The starting design is an antibody Fv set against a DUF1330 domain-containing protein from Hyphomicrobiales. Every structure and outcome here is a prediction, with no experiment behind it. Residues are numbered sequentially along each chain, not by an antibody scheme.

Target: MPAYVVIEVEVTEPAAYEEYRSQVPATIQKHGGKPLARGFTERLEGDTPFDRMSVIEFPDAETARTWFGSDEVRILNAMRQKSARSSAKLIVPS

Starting design: VH: QVQLQQPGTELVKPGASVKLSCKASGYTFTNFAMHWVKQRPGQGLEWIGHILPKYDYANYNEKFKRMATLTVDKSSSTAYMQLSSLTSEDSAVYYCARAHRYQEYIMAYWGQGTSVTVSS VL: EIQMTQTTSSLSASLGDRVTISCRASQDVFKFLNWYQQKPDGTVKLLIYYANRLQSGVPSRFSGSGSGTDYSLTISNLEQEDIATYFCQQDDDNPLTFGGGTKLEIK

In CDR-H2, heavy Y55 and Y57 flank target P14, at the start of a helix. CDR-H3 reaches the target strand around L36 and R38, while heavy E104 pairs with target R21 and R52. Light F30, F32 and Y50 cover target P25, Q29, K34 and P35. Each candidate is made from the best design so far, called the working design.

The first candidate combines heavy Y55F with light D92Y/L96F, and it likely wins on binding by a wide margin. The pose shifts. Heavy F55, lacking the hydroxyl, keeps target V11 and P14 but gives up F40, R52 and a hydrogen bond to D51. In CDR-L3, light D92 only grazes the target, whereas Y92 lies against target P25 and P35 and makes a backbone hydrogen bond to R38. Light position 96 has no lasting contact in either form. Heavy E104 trades its salt bridge with target R21 for contact with F40. Aromatic rings pair well with prolines, which may explain the gain, but no mutation can be credited alone. All three enter the working design.

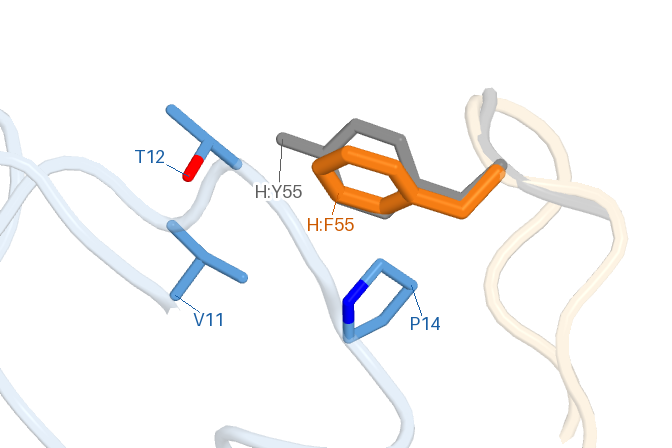
Heavy Y55F beside target V11, T12 and P14, with the old binder laid onto the new pose, the old side chain gray, the new one orange and target residues blue. These views use one predicted model apiece and draw its polar contacts as dashes; the text counts only contacts that most of the models share.

Once heavy F55L/Y57W/Y102K is made, the binder is predicted to grip the target far more loosely. Heavy L55 retains target P14 but loses V11, while W57 keeps the tyrosine's neighbors. In CDR-H3, heavy K102 preserves a backbone hydrogen bond with target F40 but drops the bond to E42, despite its complementary charge. Heavy Q103 also lets go of the target R38 backbone. The cost cannot be divided among the mutations, and none is kept.

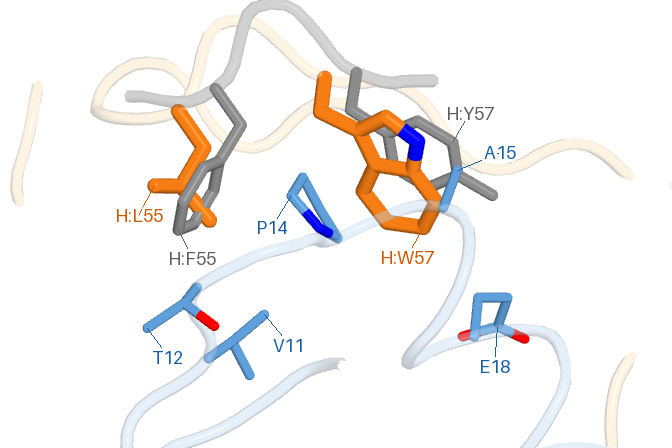
Heavy Y57W and F55L with target V11, T12, P14, A15 and E18.

The heavy Y57R variant is expected to associate far less readily than the working design. The tyrosine rests on target P14, A15 and E18, and with arginine no reliable bound arrangement emerges. Although a nearby glutamate might seem to invite a cation, this largely nonpolar patch probably needs the flat ring more. The tyrosine stays.

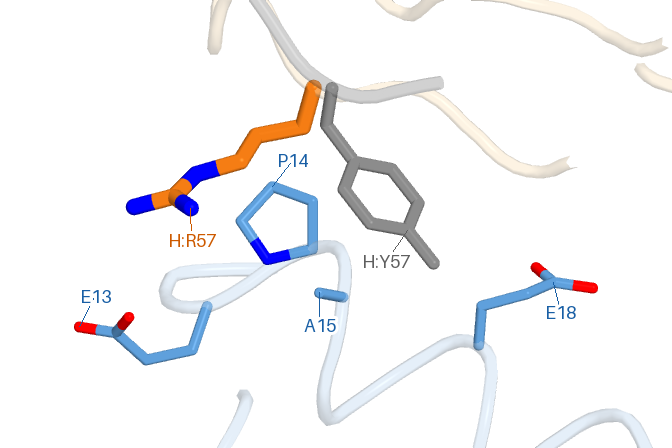
Heavy Y57R near target E13, P14, A15 and E18.

After light R53N, the binder shows a gain in predicted affinity. Neither side chain at this CDR-L2 position touches the target consistently, so the contacts do not explain the result. Removing a positive charge could help opposite a face bearing target K34 and R38, but that is conjecture. Light N53 is carried forward.

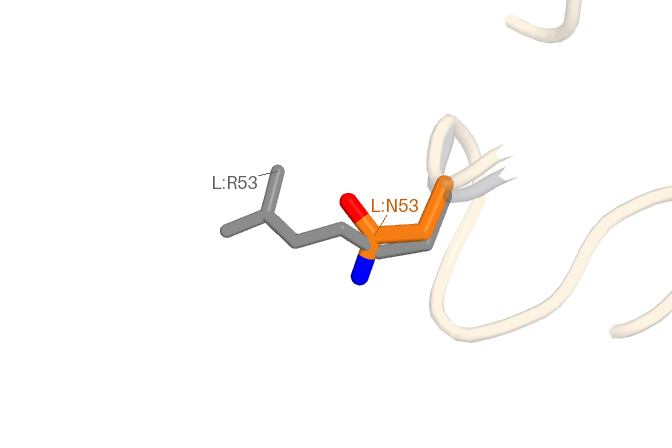
Light R53N, with no target residue close enough to draw.

Heavy R101P seems to diminish modelled affinity. Both residues merely brush target F40, and the changes appear further along CDR-H3. Heavy Y102 leaves target E42, and heavy Q103 exchanges its hydrogen bond to the R38 backbone for simple contact with that residue. Proline restricts the backbone and may keep the loop from presenting these neighbors properly. It is set aside.

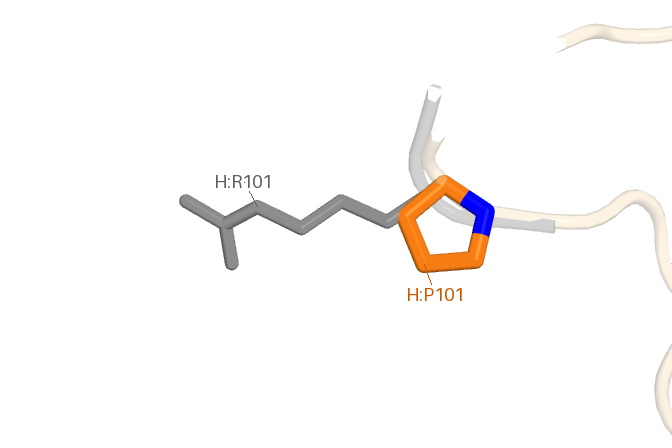
Heavy R101P, with no target residue within drawing distance.

As a result of heavy F55K, computed affinity falls sharply. The phenylalanine covers target V11 and P14, whereas the lysine variant cannot be placed on the target with any certainty. A flexible, charged side chain is presumably a poor cover for these nonpolar residues. Heavy F55 remains.

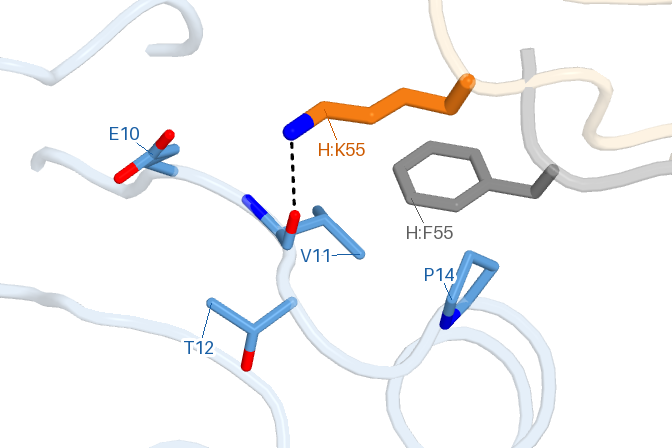
Heavy F55K near target E10, V11, T12 and P14.

Against the working design, heavy Y57F likely ties on binding. Phenylalanine meets target P14, A15 and E18 just as tyrosine does. This suggests that the ring does the work and the hydroxyl adds little. With nothing gained, the working design keeps its tyrosine.

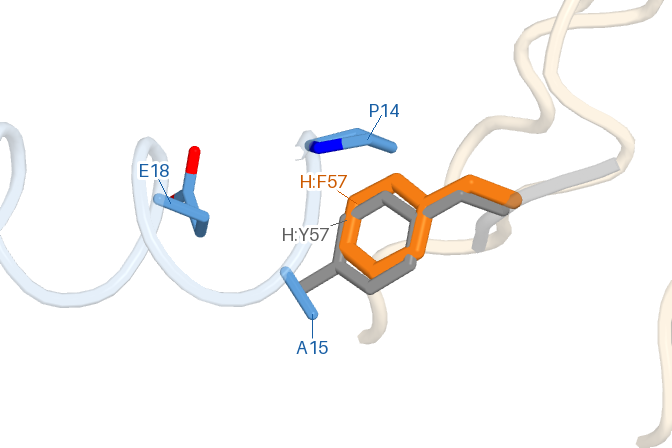
Heavy Y57F with target P14, A15 and E18.

With heavy F55Y/Y57I/N59R in place, the modelled grip is much looser. Heavy Y55 adds hydrogen bonds to target D51 and the V11 backbone, but I57 retains only P14. Heavy R59 loses the asparagine's hydrogen bond to target E18 and brings its charge close to target R21. The pose moves, so that heavy H50 and L52 reach the target while heavy Y102 loses both F40 and E42. The new contacts apparently fail to repay the lost ones and the charge repulsion, and the set is discarded.

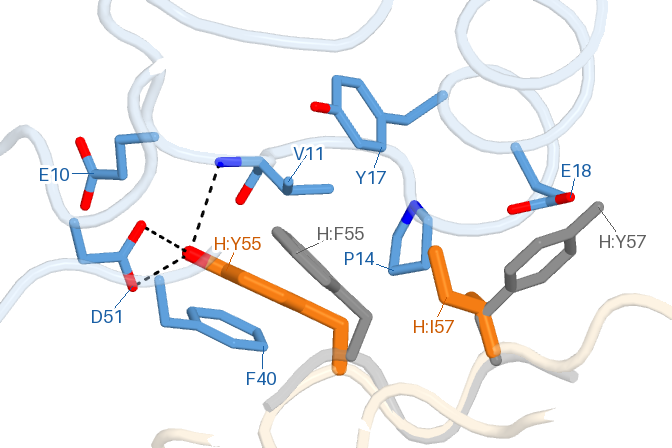
Heavy F55Y and Y57I, with the old binder laid onto the new pose, near target V11, P14, E18, F40 and D51.

The light F30Y variant is predicted to associate about as readily as the working design. Either ring at this CDR-L1 position lies against target K34 and P35, and the added hydroxyl finds no steady partner. Light Y92 loses target P35 and its backbone bond to R38 without evident net cost. The phenylalanine is retained.

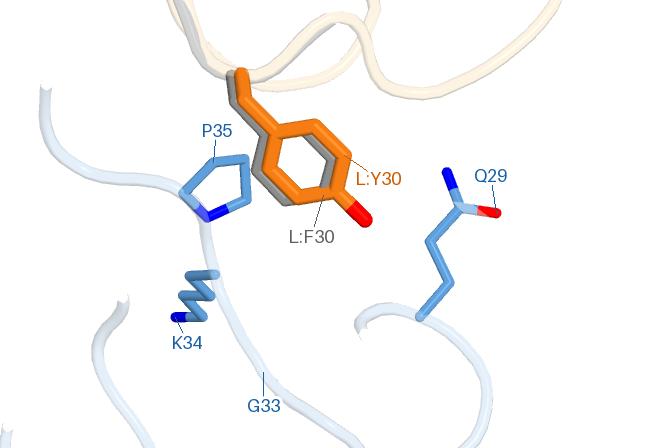
Light F30Y with target Q29, G33, K34 and P35.

After heavy Y57Q, the binder shows a large loss in expected affinity. Glutamine still reaches target P14 and A15, but not E18. In CDR-H3, heavy Y102 parts from target E42 and heavy Q103 from the R38 backbone. Taken with the arginine and phenylalanine results, this points to a need for a broad aromatic face, which may also steady the rest of the interface. The mutation is dropped.

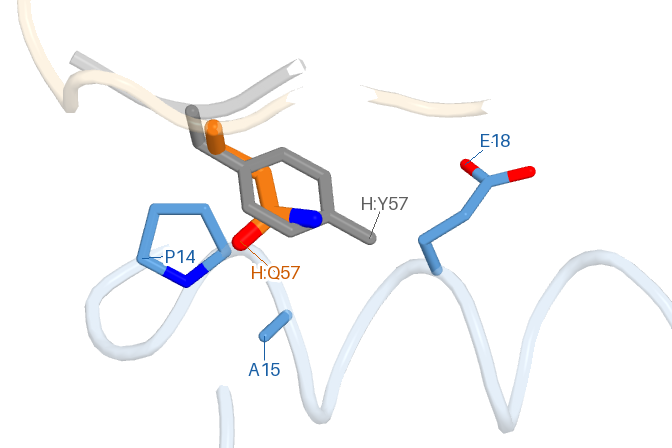
Heavy Y57Q with target P14, A15 and E18.

Heavy Y105Q together with light D91T/Y92W seems to diminish predicted affinity greatly. Heavy Y105 lies against target R21 and R38 and hydrogen-bonds to R21, which Q105 scarcely reaches. Light T91 keeps a backbone bond to target R38 but cannot form the aspartate's salt bridge. Light W92 still covers target P25 and P35, without the hydrogen bonds to Q29 and R38. A new salt bridge from heavy R101 to target E42 does not compensate. Stripping partners from the target arginines is a plausible cause, though the mutations are not separated, and none goes forward.

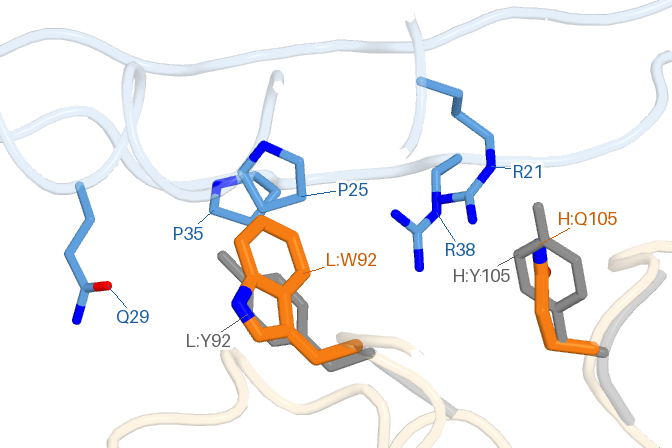
Light Y92W and heavy Y105Q with target R21, P25, Q29, P35 and R38.

As a result of light D91I, computed affinity decreases. The backbone hydrogen bond to target R38 survives, but the salt bridge is gone. Further away, heavy Y57 loses target E18 and heavy Y102 loses E42. This single mutation supports the inference that the negative charge is useful opposite R38, and the aspartate stays.

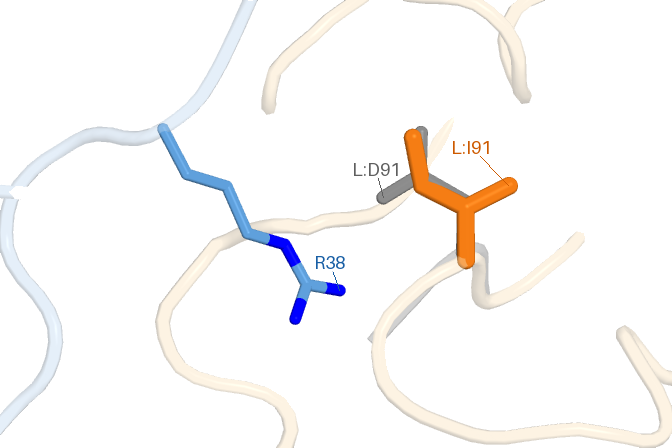
Light D91I beside target R38.

Against the working design, heavy Y57R/Y102R with light Y92I likely loses heavily on binding. Tyrosines that meet target P14, E42 and the P25 and P35 pair are replaced at once, and no dependable complex is obtained. Heavy Y57R has the same effect alone, so this candidate says little about the other two mutations. It is not adopted.

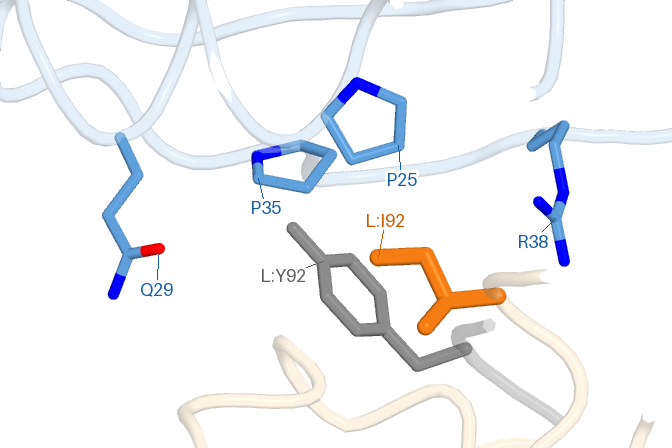
Light Y92I near target P25, Q29, P35 and R38.

Once heavy N59D is made, the binder is expected to hold the target more loosely. In CDR-H2, the asparagine hydrogen-bonds to target E18. Aspartate has nearly the same shape and remains in contact, but it replaces a hydrogen-bond donor with a negative charge facing another. That repulsion probably accounts for the loss, and heavy Y102 also leaves target E42. Heavy N59 is kept.

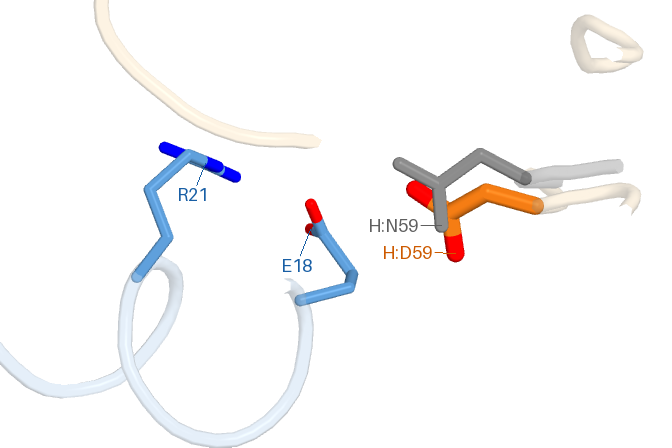
Heavy N59D with target E18 and R21.

The light F32W variant is modelled as associating much less readily. In CDR-L1, the phenylalanine fits against target P35 and R38, and tryptophan adds P25. The pose shifts, however, and heavy Y102 and Q103 lose their hydrogen bonds to target E42 and the R38 backbone. The larger ring seems to be accommodated at the expense of CDR-H3, and the working design is unchanged.

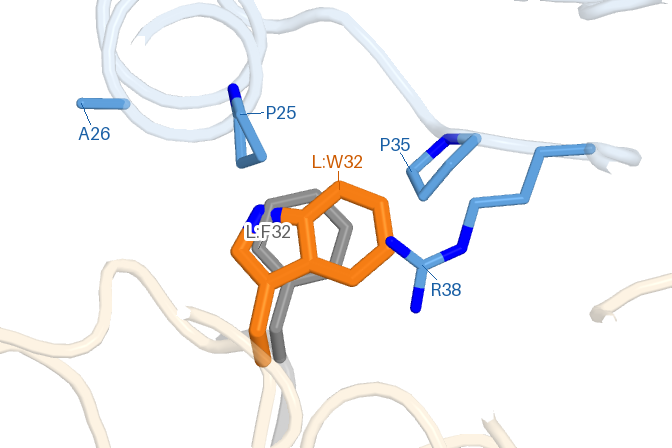
Light F32W, with the old binder laid onto the new pose, near target P25, A26, P35 and R38.

After light Y92F, predicted affinity is about level with the working design. Phenylalanine stays on target P25 but gives up P35 and the hydrogen bonds to Q29 and R38, and heavy Y57 loses target E18. Those interactions appear dispensable here, which leaves the ring against P25 as the likelier contribution. The tyrosine is kept.

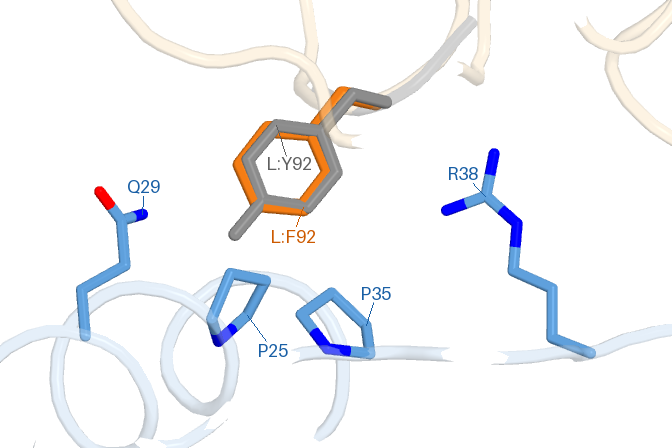
Light Y92F with target P25, Q29, P35 and R38.

Light D93L seems to enhance computed affinity. The aspartate in CDR-L3 has no lasting partner, whereas leucine settles against target P25. Neighboring light Y92 loses its backbone bond to target R38. Extending the nonpolar cover over the proline probably outweighs that loss, and light L93 joins the working design.

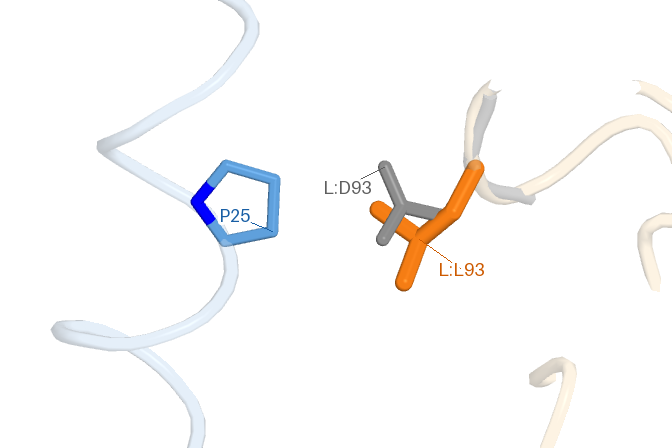
Light D93L beside target P25.

The best design overall carries heavy Y55F and light R53N/D92Y/D93L/L96F. It is predicted to bind far better than the starting design, and its interface is modelled with confidence.

Final design: VH: QVQLQQPGTELVKPGASVKLSCKASGYTFTNFAMHWVKQRPGQGLEWIGHILPKFDYANYNEKFKRMATLTVDKSSSTAYMQLSSLTSEDSAVYYCARAHRYQEYIMAYWGQGTSVTVSS VL: EIQMTQTTSSLSASLGDRVTISCRASQDVFKFLNWYQQKPDGTVKLLIYYANNLQSGVPSRFSGSGSGTDYSLTISNLEQEDIATYFCQQDYLNPFTFGGGTKLEIK

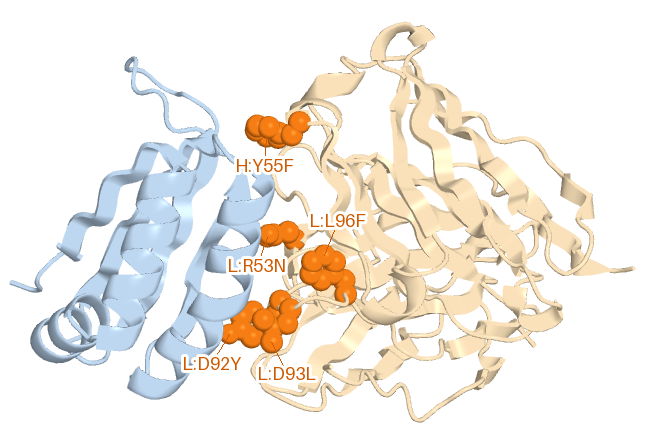
The whole final complex, with the target pale blue, the binder pale orange and the side chains that differ from the start as orange spheres.

For this target, the predictions favor nonpolar cover over the exposed prolines. Heavy 55 suits phenylalanine against target V11 and P14, and heavy 57 suits tyrosine or phenylalanine over P14 and A15. Around target P25 and P35, they favor phenylalanine or tyrosine at light 30 and 92, phenylalanine at light 32 and leucine at light 93.

The favored polar partners are light D91 for target R38 and a neutral amide at heavy 59 beside target E18. Away from direct contact, asparagine is preferred to arginine at light 53. CDR-H3 is best left as it is, with heavy Y102 at target F40 and E42, Q103 at the R38 backbone, E104 at R52 and Y105 at R21 and R38, since many losing candidates loosen this loop's hold.

The predictions argue against lysine at heavy 55, arginine or glutamine at heavy 57, an acid at heavy 59, proline at heavy 101, tryptophan at light 32 and removal of the charge at light 91. An added contact appears worthwhile only when the rest of the interface stays seated.